Designing a nanobody against a polymerase beta nucleotidyltransferase domain

The target is a polymerase beta nucleotidyltransferase domain-containing protein from Gammaproteobacteria.

Target sequence, possibly one domain of the protein: MNDPIINGLISLAQKDNDIAALWLYGSRAKGNFSAESDYDLAVLFNNRIADKLDSRLRPELLAIDWRSSFQNRKLELSILDVNQVMIPLAFNAINGKLLYSNDKGLRMCAEAIICSKAELDFKHNNL

Starting nanobody, numbered sequentially along the chain: DVQLVESGGGLVHPGGSLRLSCAASGRTSSIYSTGWFRQAPGKDREFVAAISASGDDTYYADSVQGRFTISRDNDKNSVYLQMNSLKPEDTAVYYCAARDRYRSYSGGRIFAYWGRGTQVTVSS

Backbone model:
Amino acid sequence: MNDPIINGLISLAQKDNDIAALWLYGSRAKGNFSAESDYDLAVLFNNRIADKLDSRLRPELLAIDWRSSFQNRKLELSILDVNQVMIPLAFNAINGKLLYSNDKGLRMCAEAIICSKAELDFKHNNL
Amino acid sequence: DVQLVESGGGLVHPGGSLRLSCAASGRTSSIYSTGWFRQAPGKDREFVAAISASGDDTYYADSVQGRFTISRDNDKNSVYLQMNSLKPEDTAVYYCAARDRYRSYSGGRIFAYWGRGTQVTVSS
């Protein structure tokens, strides 16, 4: 996949010392997309924010700054924090396309926790 | 060291308008995304609006969407909140807050700099 926007997103993540991993999910990750499709992104941060309001705002503030880094005013992107969203959404996001990772241990630990919780939820709901 | 000073608060009738200003001084080159928060007596502080460092993108709380507009003038190191169609429930102390470009989440908050606030009162 040779997408200038994806390359730009990877570059932005590389420059941010707080980002441990970046995934693409949704229609663009599945290859079922148009030029007008949103960029659905998920991030893993390498540090935690104790304040609940700030924690919720963190990915939204990142999204407005990242959107502003591109000259395409029609660019639509969203960013979720894999540690803030409901497990079904987090599970869907980490099963998308891994775009960037700079801390394999932290990422694999986060993915293992999300996968374990998704599996437990699935078994509970099916029993 | 960055200082933020809010101005433009006051008393206004319901349906009226006010424009808040947030002027930054000191190491203004370290200022990144900037936003407005508000707090009414006896209530938790709530988010109002935020604007990207370039000024090209914004994010609003649902309660103010369509009525408030955040903007910035980087030449004047200032951020503005245009508040239209004001309601009594908009009555609060309004605070300007800014992130640091060279970010470390000191103290567990993403906004490193805070103003002292300006009172907005919407009353008959």

All structures and binding effects described here come from computational predictions of the complex, and none has been measured.

The first variant, Arg109Lys, makes no appreciable difference to predicted binding. Arg109, in the nanobody's CDR3 loop, forms salt bridges with the target's Asp51 and Asp54, whereas lysine keeps the positive charge but only grazes Asp54. Losing these bridges costs so little that they are probably not essential. The starting design remains the baseline.

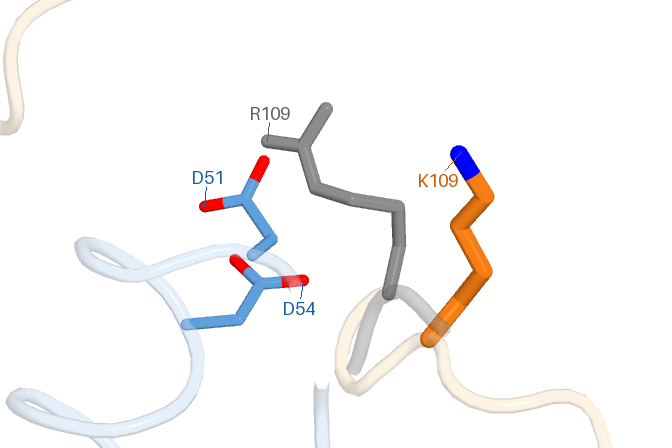
Arg109Lys beside target Asp51 and Asp54, with the old side chain in gray, the new one in orange and target residues in blue. Dashes in these pictures mark polar contacts in a single prediction; the description keeps to bonds found in a majority of the models.

Ile110Leu, next along CDR3, gives a predicted gain and becomes the baseline. Isoleucine lies against the target's Ile49, Asp54, Arg58 and Leu61, with a backbone hydrogen bond to Asp54. Leucine keeps that bond and exchanges Ile49 for Leu57, while the nanobody's Ser52 loses touch with target Asp65. Leucine branches one carbon farther from the backbone than isoleucine, which may let it fit the hydrophobic helix surface around Leu57 better.

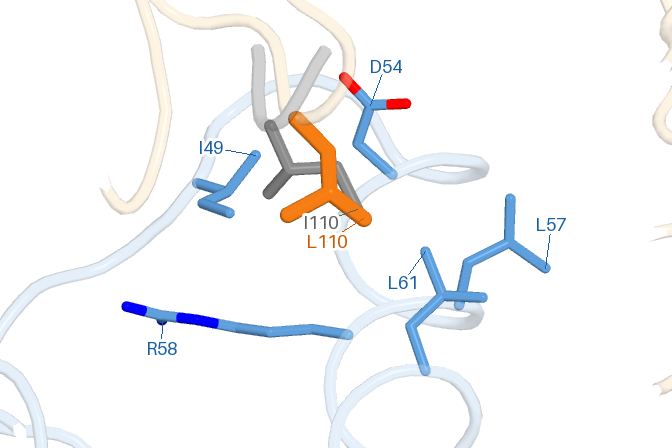
Ile110Leu among target Ile49, Asp54, Leu57, Arg58 and Leu61.

With Phe111Val, the outcome is a large predicted loss. Phe111 of CDR3 rests against the target's Leu61, and with valine the complex can no longer be modelled reliably. Valine is also hydrophobic but much shorter, so the ring may be needed to cover Leu61 or to support the loop.

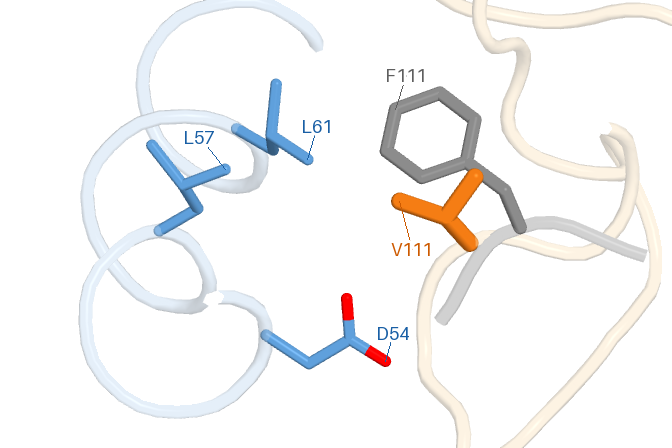
Phe111Val near target Asp54, Leu57 and Leu61.

The pair Tyr32Pro/Ser52Asp brings a large predicted loss. In the baseline, Tyr32 of CDR1 leans on the target's Asp65, and Ser52 of CDR2 touches Ile64 and hydrogen-bonds to Ser68. The variant has no dependable docked structure. Proline could distort CDR1, and aspartate could be unwelcome between a hydrophobic residue and an acidic one, but the two effects cannot be separated.

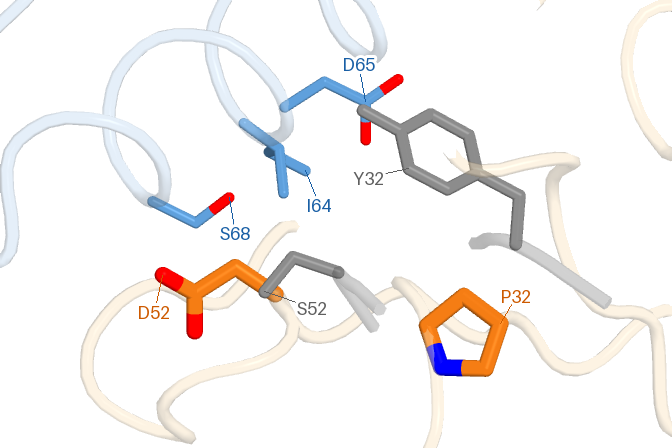
Tyr32Pro/Ser52Asp with target Ile64, Asp65 and Ser68.

Leu110Tyr produces a large predicted loss. Tyrosine retains the backbone bond to the target's Asp54 and picks up Ile49, but gives up Leu57. Elsewhere, the nanobody's Arg109 loses its salt bridge to Asp54, its Arg99 switches from Asp65 to Asp16, and CDR2 gains contact with Asp65 while loosening at Arg67. These scattered changes suggest that the bulky ring shifts how the nanobody sits.

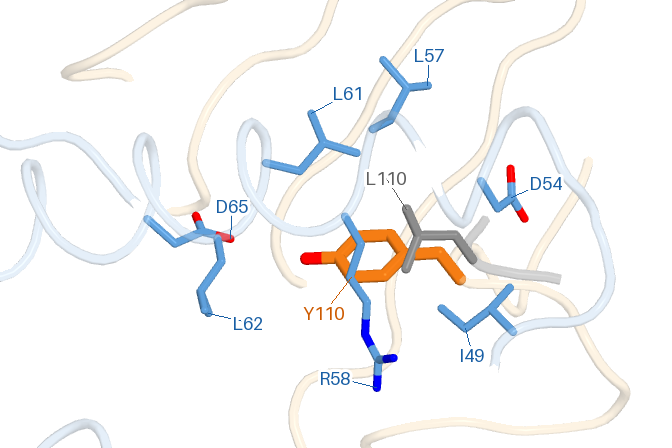
Leu110Tyr with target residues including Ile49, Asp54, Leu57, Arg58 and Leu61.

Arg99Glu leaves predicted binding essentially level, and the baseline stands. This CDR3 charge reversal replaces a salt bridge to the target's Asp65 with a nearby like charge, although the glutamate also touches Leu61. The nanobody's Arg103 gains a salt bridge to Asp16 and its Leu110 reaches Ile49, while Ser104 loses a hydrogen bond to Asp18. The new contacts may compensate, or the original bridge may simply contribute little.

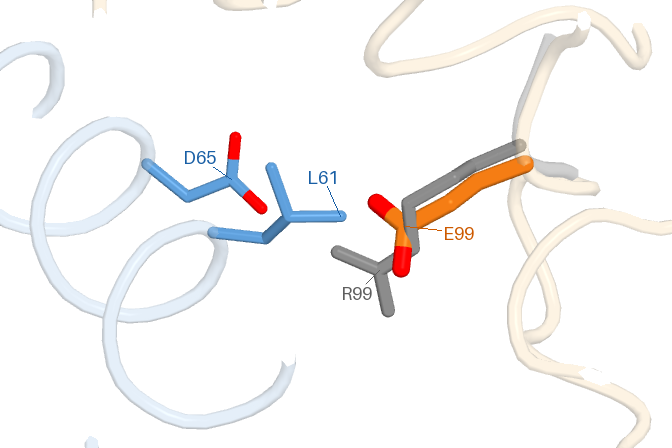
Arg99Glu next to target Leu61 and Asp65.

For Ser52Thr/Leu110Trp, the predicted loss is large. No trustworthy complex emerges to show what becomes of Ser52's contacts with target Ile64 and Ser68, or of Leu110's fit against the helix. Tryptophan may be too bulky, in keeping with the tyrosine result, but threonine's extra methyl group could also contribute.

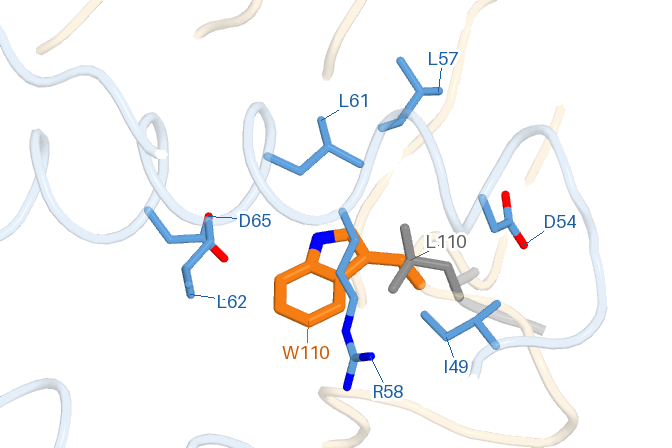
Leu110Trp, from the Ser52Thr/Leu110Trp variant, with target residues including Asp54, Leu57, Arg58 and Leu61.

Tyr59Asn/Leu110Lys results in a large predicted loss, with the nanobody's placement left uncertain. Asparagine removes the CDR2 ring that lies against the target's Glu60. Lysine brings a positive charge to a site bordered by the target's Leu57, Leu61 and already positive Arg58. Either substitution could plausibly account for the result.

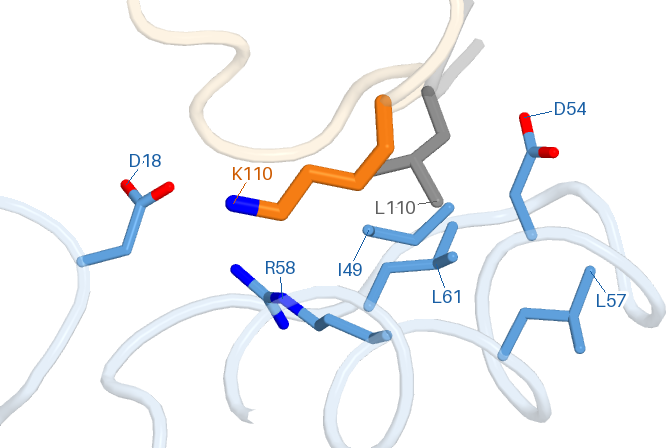
Leu110Lys, from the Tyr59Asn/Leu110Lys variant, with target residues including Asp54, Leu57, Arg58 and Leu61.

Gly108Leu has a neutral predicted effect and is not kept. Both glycine and leucine at this CDR3 position only skim the target's Ile49 and Asp54. A hydrophobic side chain generally helps when it buries surface, and this one seems to find little to bury.

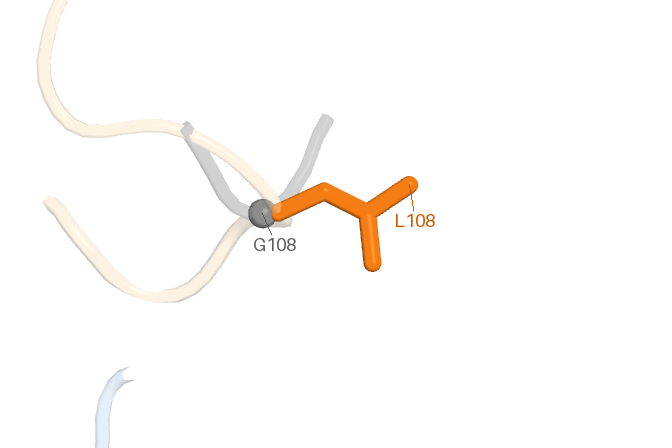
Gly108Leu, with no target residue close enough to be drawn.

Combining Tyr32Pro/Tyr59Trp leads to a large predicted loss. The substitutions replace the rings that meet target Asp65 and Glu60, and the resulting model is too uncertain to read contacts from. Proline at 32 has now appeared in two such variants, which makes it suspect. It is not tested alone, however, and tryptophan could be crowding the surface near Glu60.

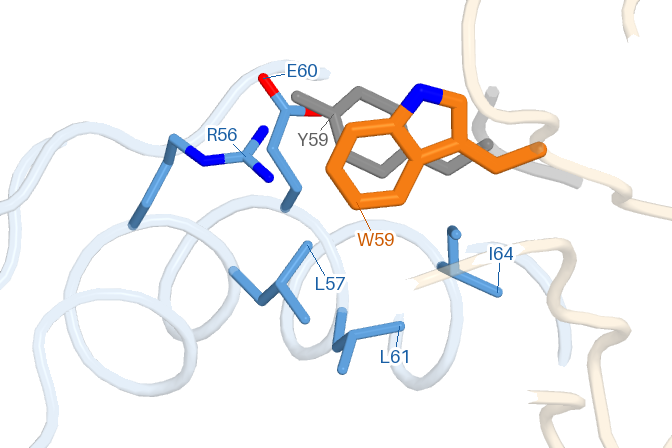
Tyr59Trp, from the Tyr32Pro/Tyr59Trp variant, with target Arg56, Leu57, Glu60, Leu61 and Ile64.

Tyr32Phe/Thr58Ser yields a predicted gain, and both substitutions enter the baseline. Phenylalanine keeps a ring against the target's Asp65 without the hydroxyl, and serine in CDR2, like threonine, only brushes Ile64. The nanobody's Arg99 loses its salt bridge to Asp65. These contacts do not explain the gain, and neither substitution can be credited alone.

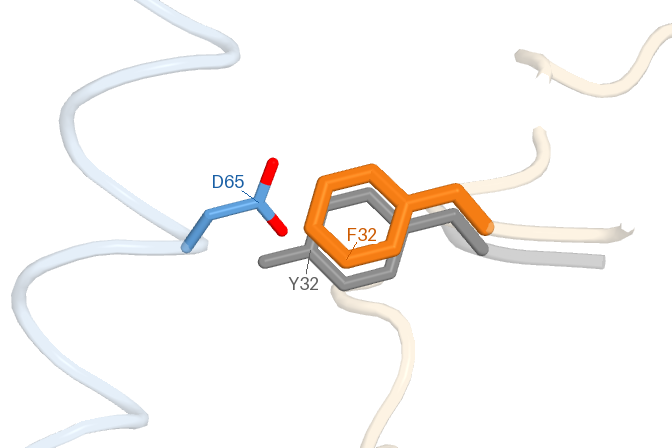
Tyr32Phe, from the Tyr32Phe/Thr58Ser variant, beside target Asp65.

Leu110Ile, which restores the original residue, gives a predicted loss. In this baseline leucine touches the target's Ile49, Asp54, Leu57, Arg58 and Leu61, and isoleucine keeps all but Leu57. The nanobody's Arg99 regains its bridge to Asp65, while Arg109 loses its bridge to Asp54. Leucine has now outperformed its isomer in two backgrounds, which supports the inference that shape and contact with Leu57 matter here.

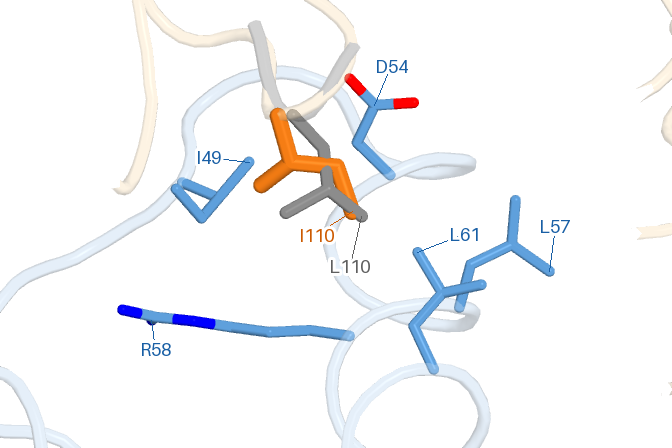
Leu110Ile among target Ile49, Asp54, Leu57, Arg58 and Leu61.

Predicted binding holds steady with Ile51Glu, which is not carried forward. Old and new side chains at this CDR2 position both make only marginal contact with the target's Ile64. Nearby, the nanobody's hydrogen bond to Ser68 passes from Ser52 to Ser54, Ala53 gains a backbone bond to Asp65, Tyr59 reaches Ile64, and Asp57 eases away from Arg67. These shifts appear to balance, though they say nothing about whether glutamate would destabilize the nanobody's own fold.

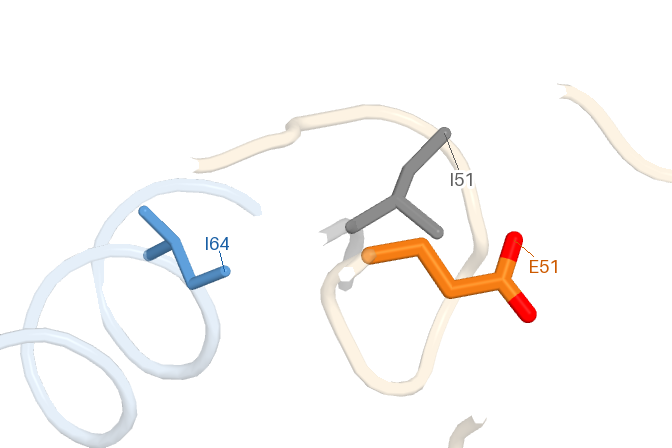
Ile51Glu near target Ile64.

Asp57Ser delivers a predicted gain and joins the baseline. Aspartate in CDR2 sits against the target's Ile64 and Arg67, forming a salt bridge with the arginine. Serine keeps both neighbors and hydrogen-bonds to Arg67 instead. Taking a charge out of water is costly, so a small neutral group may suit the space beside hydrophobic Ile64 better, even without the bridge.

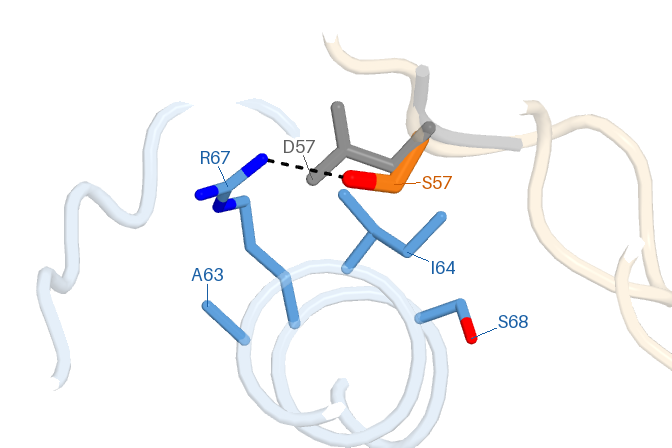
Asp57Ser with target Ala63, Ile64, Arg67 and Ser68.

On this baseline, Leu110Tyr comes out as a predicted loss, so leucine stays. Tyrosine keeps the backbone bond to target Asp54 and adds Leu61, but again misses Leu57. The nanobody's Asp56 also loses its contact and salt bridge with Arg73, and Arg109 sits less closely against Asp51. The loss is smaller than before, but it again suggests that the ring disturbs the wider interface.

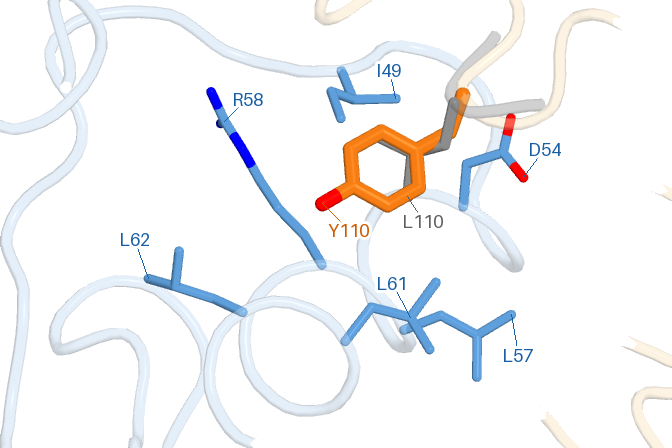
Leu110Tyr with target Ile49, Asp54, Leu57, Arg58, Leu61 and Leu62.

The best design carries Tyr32Phe/Asp57Ser/Thr58Ser/Ile110Leu. It shows a large predicted gain over the start, and its interface is modelled with confidence.

Final sequence: DVQLVESGGGLVHPGGSLRLSCAASGRTSSIFSTGWFRQAPGKDREFVAAISASGDSSYYADSVQGRFTISRDNDKNSVYLQMNSLKPEDTAVYYCAARDRYRSYSGGRLFAYWGRGTQVTVSS

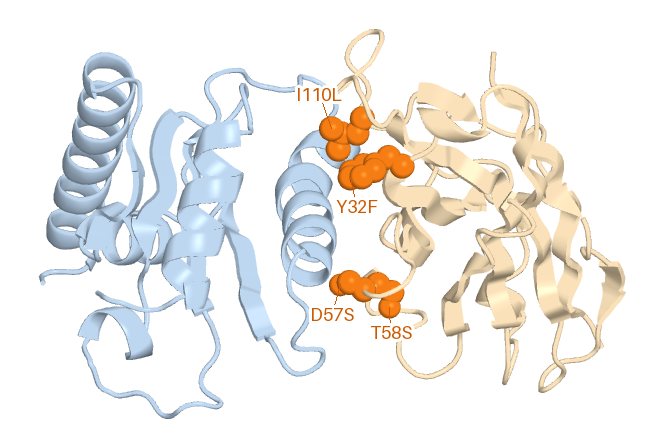
The final complex, with the target in pale blue, the nanobody in pale orange and side chains that differ from the start as orange spheres.

The predictions favor a binder that closely covers the target's hydrophobic helix surface at Leu53, Leu57 and Leu61. Leucine is the preferred residue at nanobody position 110, where it reaches Leu57 and bonds through its backbone to Asp54, and Phe111 is best retained against Leu61. Framework Phe37 and Phe47 also cover this surface, though neither is varied here.

Farther along the target, the favored design places a small polar Ser57 against Ile64 and Arg67, and Phe32, introduced together with Ser58, against Asp65. It retains Ser52 at Ile64 and Tyr59 at Glu60, whose individual importance is unresolved. Untested contacts from the nanobody's Asp56 to Arg73, Ser104 to Asp18, and Tyr105 to Asn47 and Ile49 complete the rim. Salt bridges from Arg99 and Arg109 are present but appear dispensable, and the substitutions tried at 51 and 108 offer no predicted benefit.

The predictions argue against isoleucine or tyrosine at 110 and against shrinking 111 to valine. With less certainty, because they appear only in pairs, they also discourage proline at 32, aspartate or threonine at 52, asparagine or tryptophan at 59, and tryptophan or lysine at 110.